# Fitting a helical minibinder to a phage connector protein

The site on the gp6-like phage head-tail connector protein from Rhodoblastus acidophilus mixes nonpolar side chains with charged groups and exposed loop backbone. A binder must cover the oily patches without stranding polar atoms away from water.

Target sequence: MITVIEKASGQNLTTLATVLDELDASMDDSARLDRLIASVSSTIARFCNRTFALERVVETFDLSLRTDKLVLSRWPVTEVVSVMINGDTLAPSAWKLGVDGVVYLALPYLGVVEVDYRAGYVLPDSTDRTLPADIEQAALKLINLEWSSRGRDPLLRSEIVEGIGRTDYQVGGVAMPADVASLLAPYVLPGVA

Starting 87-residue binder: SDRRYIRRLKRKLRRLERLLRRARARAARSDDADALAAVPAIRYFLHQAEYYLRQLEEAGDASARRQALQFIKNVKRAIDAFERKHR

Predicted complex (target, then binder):
């Protein structure tokens, strides 16, 4: 079970400035582009079955086996704040965040574990961004596709959709293009609602 | 729990990890930053697959069978996509 205790300020996978630079669009369209950025970002998050933005969360496990490794549900893990076992907070020397994102415990434990940690990517609206370029590129491709089809020739839009209709996944009534799905493939979490 | 089935899944995981190591080495030689960024993400799915496989094998948790298989398939799909993108 995961509880978000410090929510990200936003979830957008690209910025208005980047989109204006990518599209033949003016600041007069900023409100529409802001909505499109939010819509596409949400579509990608649903397709990948995850939140991308860096957030602080508490995750609770019930360990039925003696366990010395914790594989957290959110990644990339950037910081572990605390580990609590059966109501007792472990000393920091009793655990270590590995470079692989796995939490290693000095001793194997059984019972209820709570991990307070930060995981996710710093999004493109920050100079410290860590979001992989492929994820932002996926967002830009979808934004460009939706923007270029607005008020455009239905035959061109139909041809683009037909060319991408080989994906097995659709979200929000739009088929995910195969090239976009390929960019996102390393980041898709298997579905569990 | 089926020991033979679990042993097959463990062999698949080891093979996938080797494939991922080779893919990472190719990405490093070509200085492909996007490919290198993808490798830790794919490796984390391997860790999740290992976790669920242990739940299936040692705890007898039958629900972990689906989870382990889902993560193994996801790693394979991700590596296949990674190799198609790589030139």
């Amino acid at each position: 079970m995961i509880t978000v205790i410090e929510k990200a300020s936003g979830q957008n996978l690209t910025t208005l400035a980047t989109v204006l630079d990518e599209l033949d669009a003016s600041m007069d369209d900023s409100a529409r582009l802001d909505r499109l950025i939010a819509s596409v970002s949400s579509t990608i998050a649903r397709f990948c079955n995850r939140t991308f933005a860096l957030e602080r969360v508490v995750e609770t496990f019930d360990l039925s086996l003696r366990t010395d490794k914790l594989v957290l549900s959110r990644w990339p893990v950037t910081e572990v704040v605390s580990v609590m076992i059966n109501g007792d907070t472990l000393a920091p020397s009793a655990w270590k965040l590995g470079v692989d994102g796995v939490v290693y415990l000095a001793l194997p434990y059984l019972g209820v574990v709570e991990v307070d940690y930060r995981a996710g990517y710093v999004l493109p609206d920050s100079t410290d961004r860590t979001l992989p370029a492929d994820i932002e590129q996926a967002a830009l491709k979808l934004i460009n596709l939706e923007w270029s089809s607005r008020g455009r020739d239905p035959l061109l839009r139909s041809e683009i959709v037909e060319g991408i209709g080989r994906t097995d996944y659709q979200v929000g009534g739009v088929a995910m293009p195969a090239d976009v799905a390929s960019l996102l493939a390393p980041y898709v979490l298997p579905g569990v609602a | 729990s089926d020991r033979r089935y679990i042993r097959r899944l463990k062999r698949k995981l080891r093979r996938l990890e080797r494939l991922l190591r080779r893919a990472r080495a190719r990405a490093a030689r070509s200085d492909d930053a996007d490919a290198l960024a993808a490798v830790p993400a794919i490796r984390y799915f391997l860790h999740q697959a290992e976790y669920y496989l242990r739940q299936l094998e040692e705890a007898g948790d039958a629900s972990a069978r689906r989870q382990a298989l889902q993560f193994i398939k996801n790693v394979k799909r991700a590596i296949d996509a990674f190799e198609r993108k790589h030139r």

All structures and binding changes here are computed, and none has been checked by experiment. Substitutions are in the binder, and each step is compared with the reference, the best design so far.

## Step 1. D34N/Q70A

D34 in helix 2 lies against the like-charged target D134, and Q70 in helix 3 touches target P190. The predicted effect of D34N/Q70A is stronger binding.

N34 hydrogen-bonds to the side chain and backbone of D134, A70 still touches P190, and binder A37 reaches target P132. Exchanging repulsion for hydrogen bonds plausibly helps, although neither substitution is tested alone. This design becomes the reference.

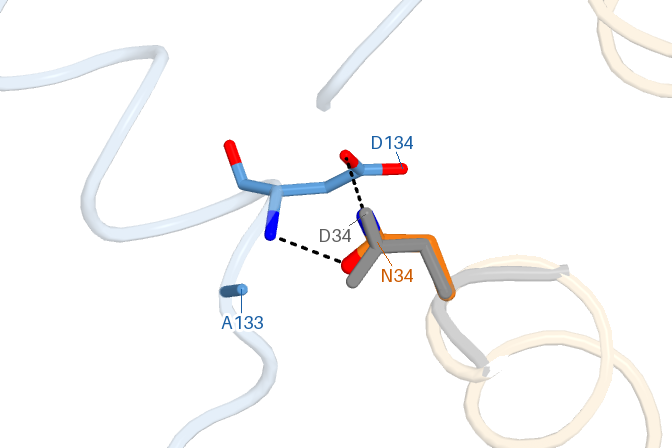
D34N near target A133 and D134, with the old side chain gray, the new one orange and target residues blue. Here and below, any dashes link polar atoms that lie close in one sampled model; a bond that most other predictions lack is treated as absent in the text.

## Step 2. A38L/I42V

A38 and I42, a turn apart in helix 2, both rest on target P186. Once A38L/I42V is made, the binder is predicted to grip far more loosely than the reference.

L38 touches P186 and target Y187, but V42 loses steady contact and N34 leaves D134. Leucine may prop the helix away while valine falls short. The reference stays.

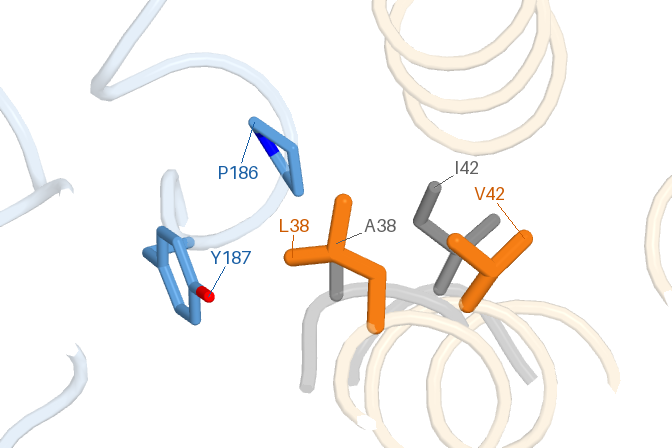
A38L/I42V beside target P186 and Y187.

## Step 3. P40G/A59L

In helix 2, P40 has no lasting target contact, while A59 meets target L65. The predicted outcome of P40G/A59L is a gain of affinity.

G40 remains out of contact, and L59 lies against L65. Binder N34 and H47 gain hydrogen bonds to the target A133 backbone and D100, respectively, while Q55 loses one to target S64. Leucine may cover L65 better, or removing proline may relax the helix. Both substitutions enter the reference.

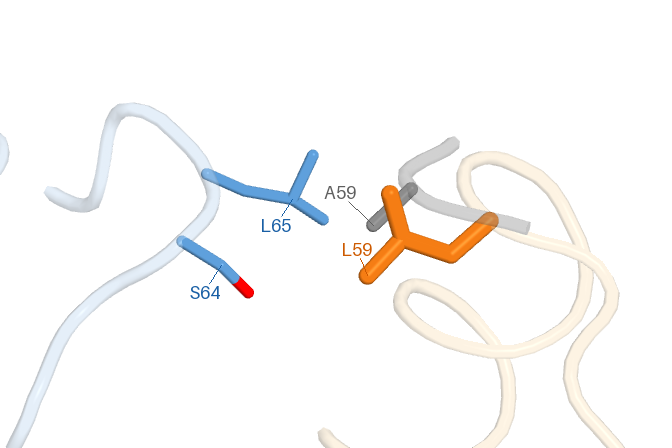
A59L near target S64 and L65.

## Step 4. F45R/A70V

F45 in helix 2 nestles among target W75, Y187, V188 and L189, and A70 touches target P190. F45R/A70V merits a look because it leaves predicted binding about the same.

R45 keeps much of the packing and hydrogen-bonds to the target backbone at A185, P186 and V188, while V70 stays on P190. Binder R77 lets go of A185, so gains and losses may cancel. Neither substitution is kept.

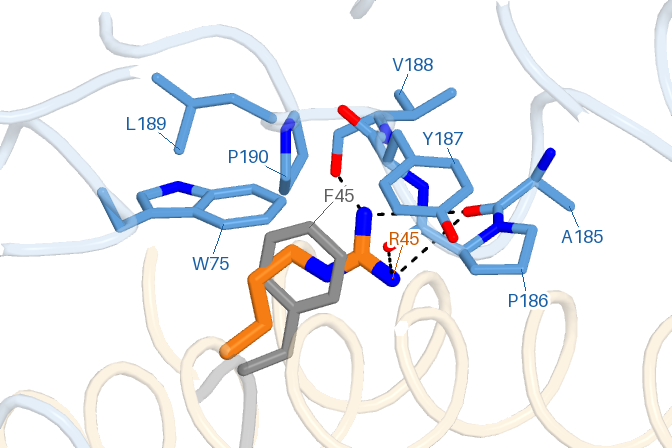
F45R with target W75 and the stretch from A185 to P190.

## Step 5. A38Q/A41F

A38 touches target P186 and hydrogen-bonds through its backbone to target Y187, which A41 also touches. The computed effect of A38Q/A41F is much weaker binding.

No reliable bound arrangement emerges, so new contacts cannot be assigned. The larger side chains probably overfill a close approach between the proteins. The pair is dropped.

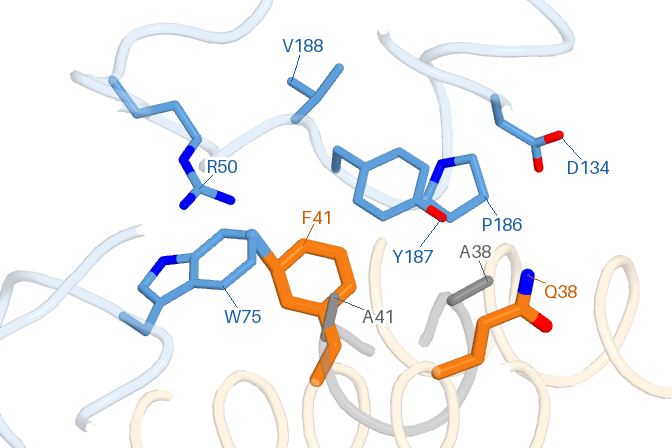
A38Q/A41F with target residues including W75, P186 and Y187.

## Step 6. A41T/R77S

A41 sits against target Y187, and R77 in helix 3 touches target A185 and hydrogen-bonds to its backbone. With A41T/R77S, the binder is expected to hold more loosely than the reference.

T41 keeps Y187 and adds a hydrogen bond to target W75, but S77 has no stable partner. Crowding by the branched threonine or lost reach at position 77 could be responsible. The reference stands.

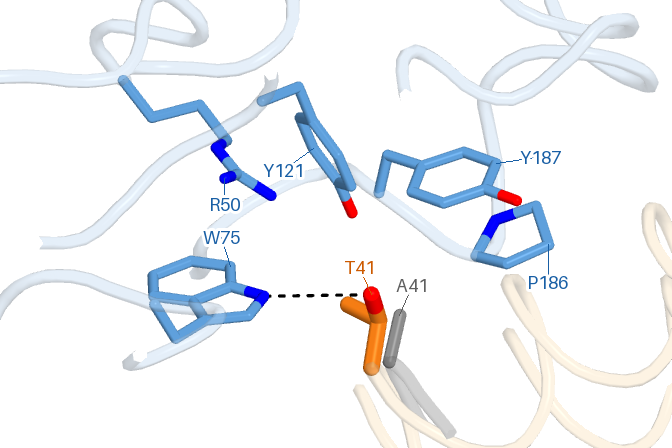
A41T near target W75, P186 and Y187.

## Step 7. R3A/S63R

Neither R3 in helix 1 nor S63 in helix 3 steadily touches the target. For R3A/S63R, the prediction is essentially no change in affinity.

The replacements also find no partner, consistent with positions outside the interface. Neither is retained.

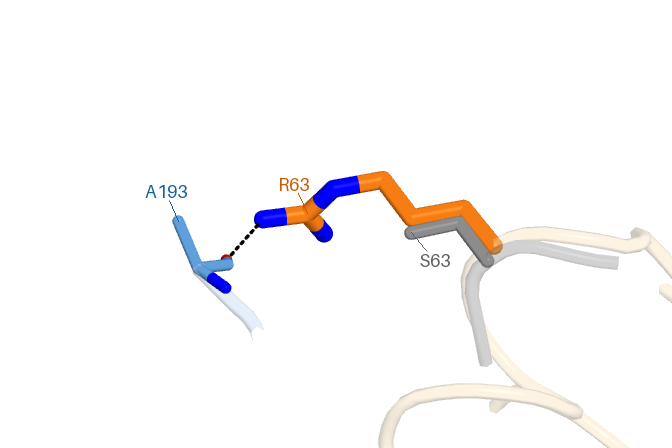
S63R with target A193.

## Step 8. R54K/E58D

In helix 2, R54 hydrogen-bonds to the backbone of target R66, and E58 leans on target L65. R54K/E58D deserves attention because it impairs predicted binding.

D58 still touches L65, but K54 loses its hold. Both charges are preserved, suggesting that length and hydrogen-bond geometry matter here. The reference is unchanged.

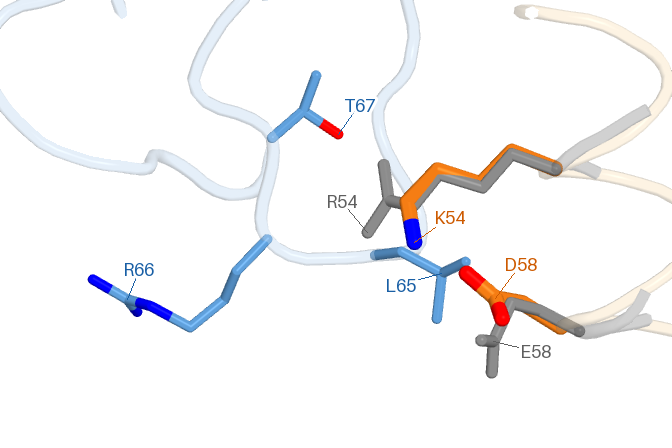
R54K/E58D beside target L65, R66 and T67.

## Step 9. R8E/S63R

R8 in helix 1, like S63, makes no persistent target contact. R8E/S63R is expected to make binding neither stronger nor weaker.

E8 and R63 remain unengaged, which probably explains why even a charge reversal is tolerated. The pair is set aside.

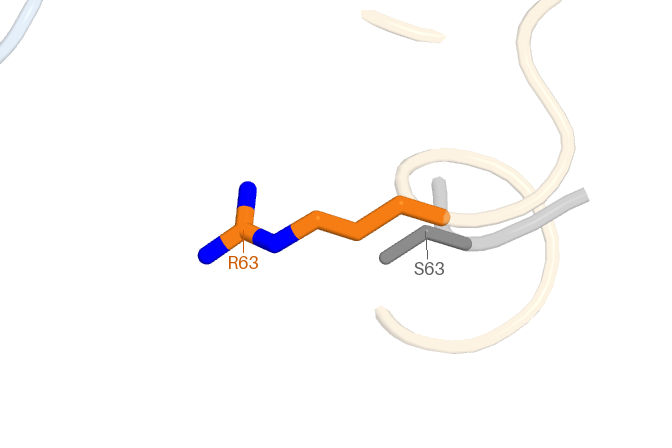
S63R, with no target residue close enough to be drawn.

## Step 10. Y44F/R54Q

Y44 in helix 2 contacts target V71, L72, W75 and G101 and hydrogen-bonds to the L72 backbone. R54 bonds to the target R66 backbone. Once Y44F/R54Q is made, the modelled grip is looser than that of the reference.

F44, lacking the hydroxyl, loses its hydrogen bond and settles against target S73 and W75, while Q54 only grazes target L65. Either lost backbone bond could explain the decline. The reference remains.

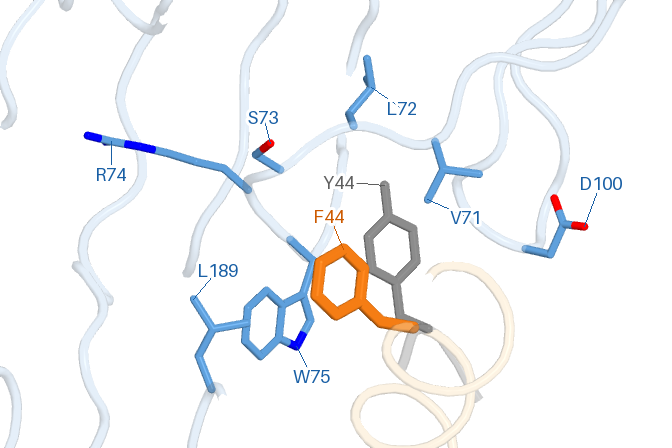
Y44F amid target residues including V71, L72, S73 and W75.

## Step 11. Y51L/F71W

Y51 in helix 2 just brushes target L63 and V71, while F71 in helix 3 covers target L189 and P190. The predicted outcome of Y51L/F71W is little change in affinity.

L51 loses contact, and W71 covers the same patch as phenylalanine. That surface apparently has room for a larger ring. Neither substitution is adopted.

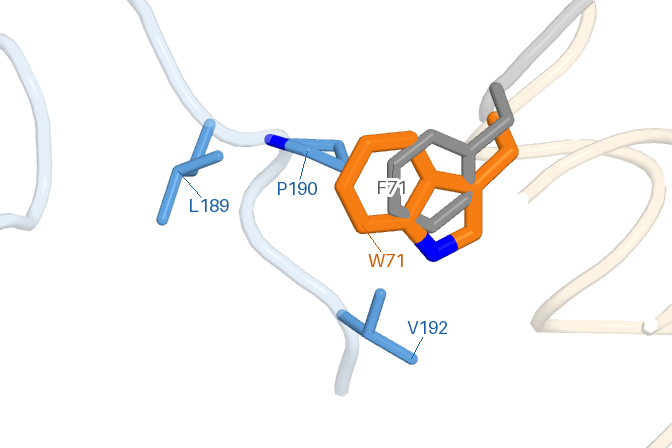
F71W next to target L189, P190 and V192.

## Step 12. H47E/Q48M

H47 in helix 2 touches target V71, D100 and V102 and hydrogen-bonds to D100. Q48 also touches V71. H47E/Q48M is instructive because it weakens predicted binding.

M48 keeps its contact. E47 forms a salt bridge with target K69 but brings negative charge close to D100, and that repulsion, with the lost hydrogen bond, may outweigh the bridge. The reference holds.

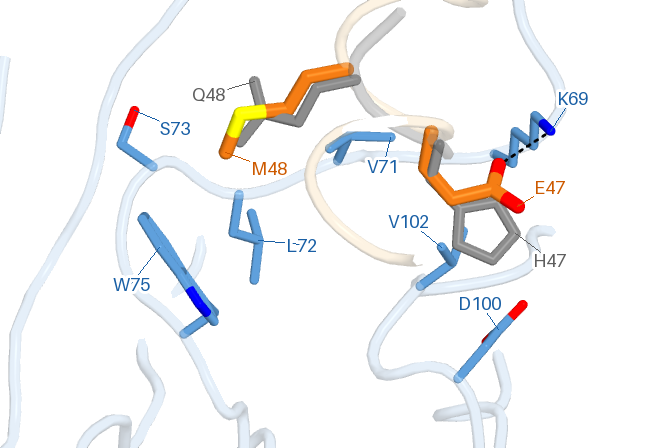
H47E/Q48M with target residues including K69, V71, D100 and V102.

## Step 13. A41Y/Y44Q

A41 abuts target Y187, and Y44 lies among target V71, L72, W75 and G101, bonded to the L72 backbone. The expected effect of A41Y/Y44Q is far weaker binding.

The binder's placement becomes too uncertain to describe contacts. A ring at position 41 may again be too bulky, and glutamine probably cannot replace tyrosine's broad face. Both are discarded.

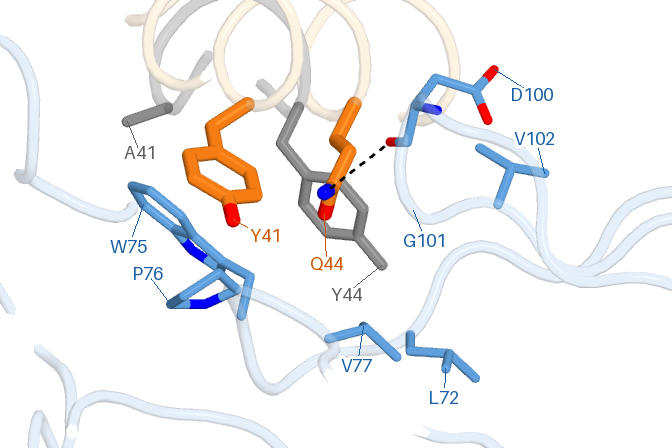
A41Y/Y44Q with target residues including L72, W75 and G101.

## Step 14. L59I/R77Y

L59 touches target L65, and R77 lies on target A185, bonded to its backbone. After L59I/R77Y, the binder is expected to grip about as tightly as the reference.

I59 and Y77 preserve the packing, though the A185 hydrogen bond disappears. That bond may be dispensable, or new ones may compensate, from binder Q48 to the target L72 backbone and from Q55 to target S64. The reference stays.

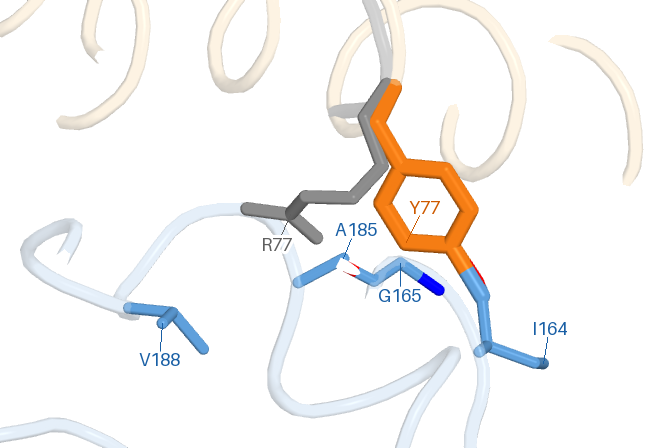
R77Y near target I164, G165, A185 and V188.

## Step 15. A38L/F71V

A38 fits against target P186 with its backbone bonded to Y187, and F71 covers target L189 and P190. The prediction for A38L/F71V is a large loss of affinity.

L38 touches P186 and Y187, binder V71 falls out of contact, and N34 loses its hydrogen bonds to target A133 and D134. Both A38L designs disrupt N34, suggesting that leucine displaces this end of the helix, though the lost ring may also contribute. The pair is not kept.

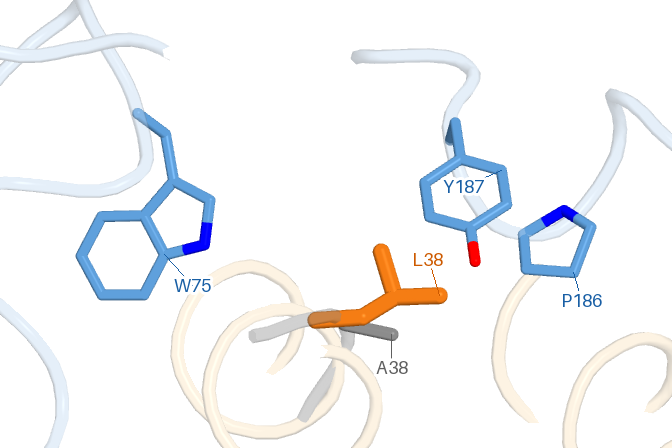
A38L near target W75, P186 and Y187, with the old binder overlaid on the new pose.

## What the target asks of a binder

The best design comes from step 3. It carries D34N/P40G/A59L/Q70A and is predicted to bind more strongly than the starting design, with a confidently modelled interface.

Final sequence: SDRRYIRRLKRKLRRLERLLRRARARAARSDDANALAAVGAIRYFLHQAEYYLRQLEELGDASARRQALAFIKNVKRAIDAFERKHR

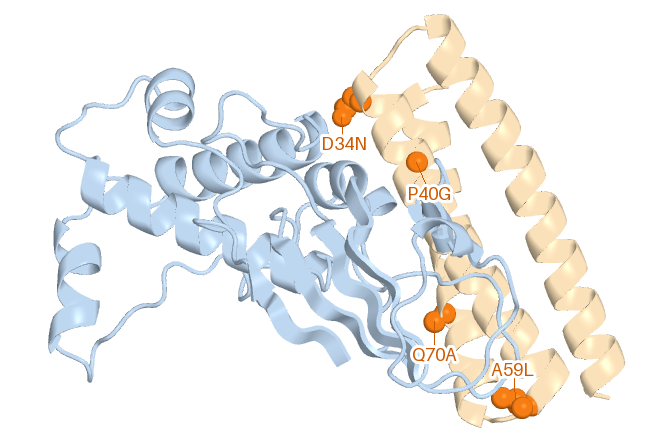
The final complex, with the target pale blue, the binder pale orange and side chains that differ from the start as orange spheres.

Helix 2 carries most of the interface. The predictions favor a neutral hydrogen-bonding residue at binder position 34, facing target D134, and alanines at 38 and 41, beside target P186 and Y187. They also favor keeping Y44 and R54, which bond to target backbone, and H47, which pairs with target D100.

Nonpolar contact comes from binder I42 on target P186, leucine or isoleucine at 59 on target L65, and an aromatic ring at 71 over target L189 and P190. Position 45 accepts phenylalanine or arginine, and 77 accepts arginine or tyrosine.

The predictions argue against bulk at 38 or 41, acids facing target D100 or D134, and shorter side chains at 54, 71 or 77. Because substitutions come in pairs, each single-position preference remains an inference.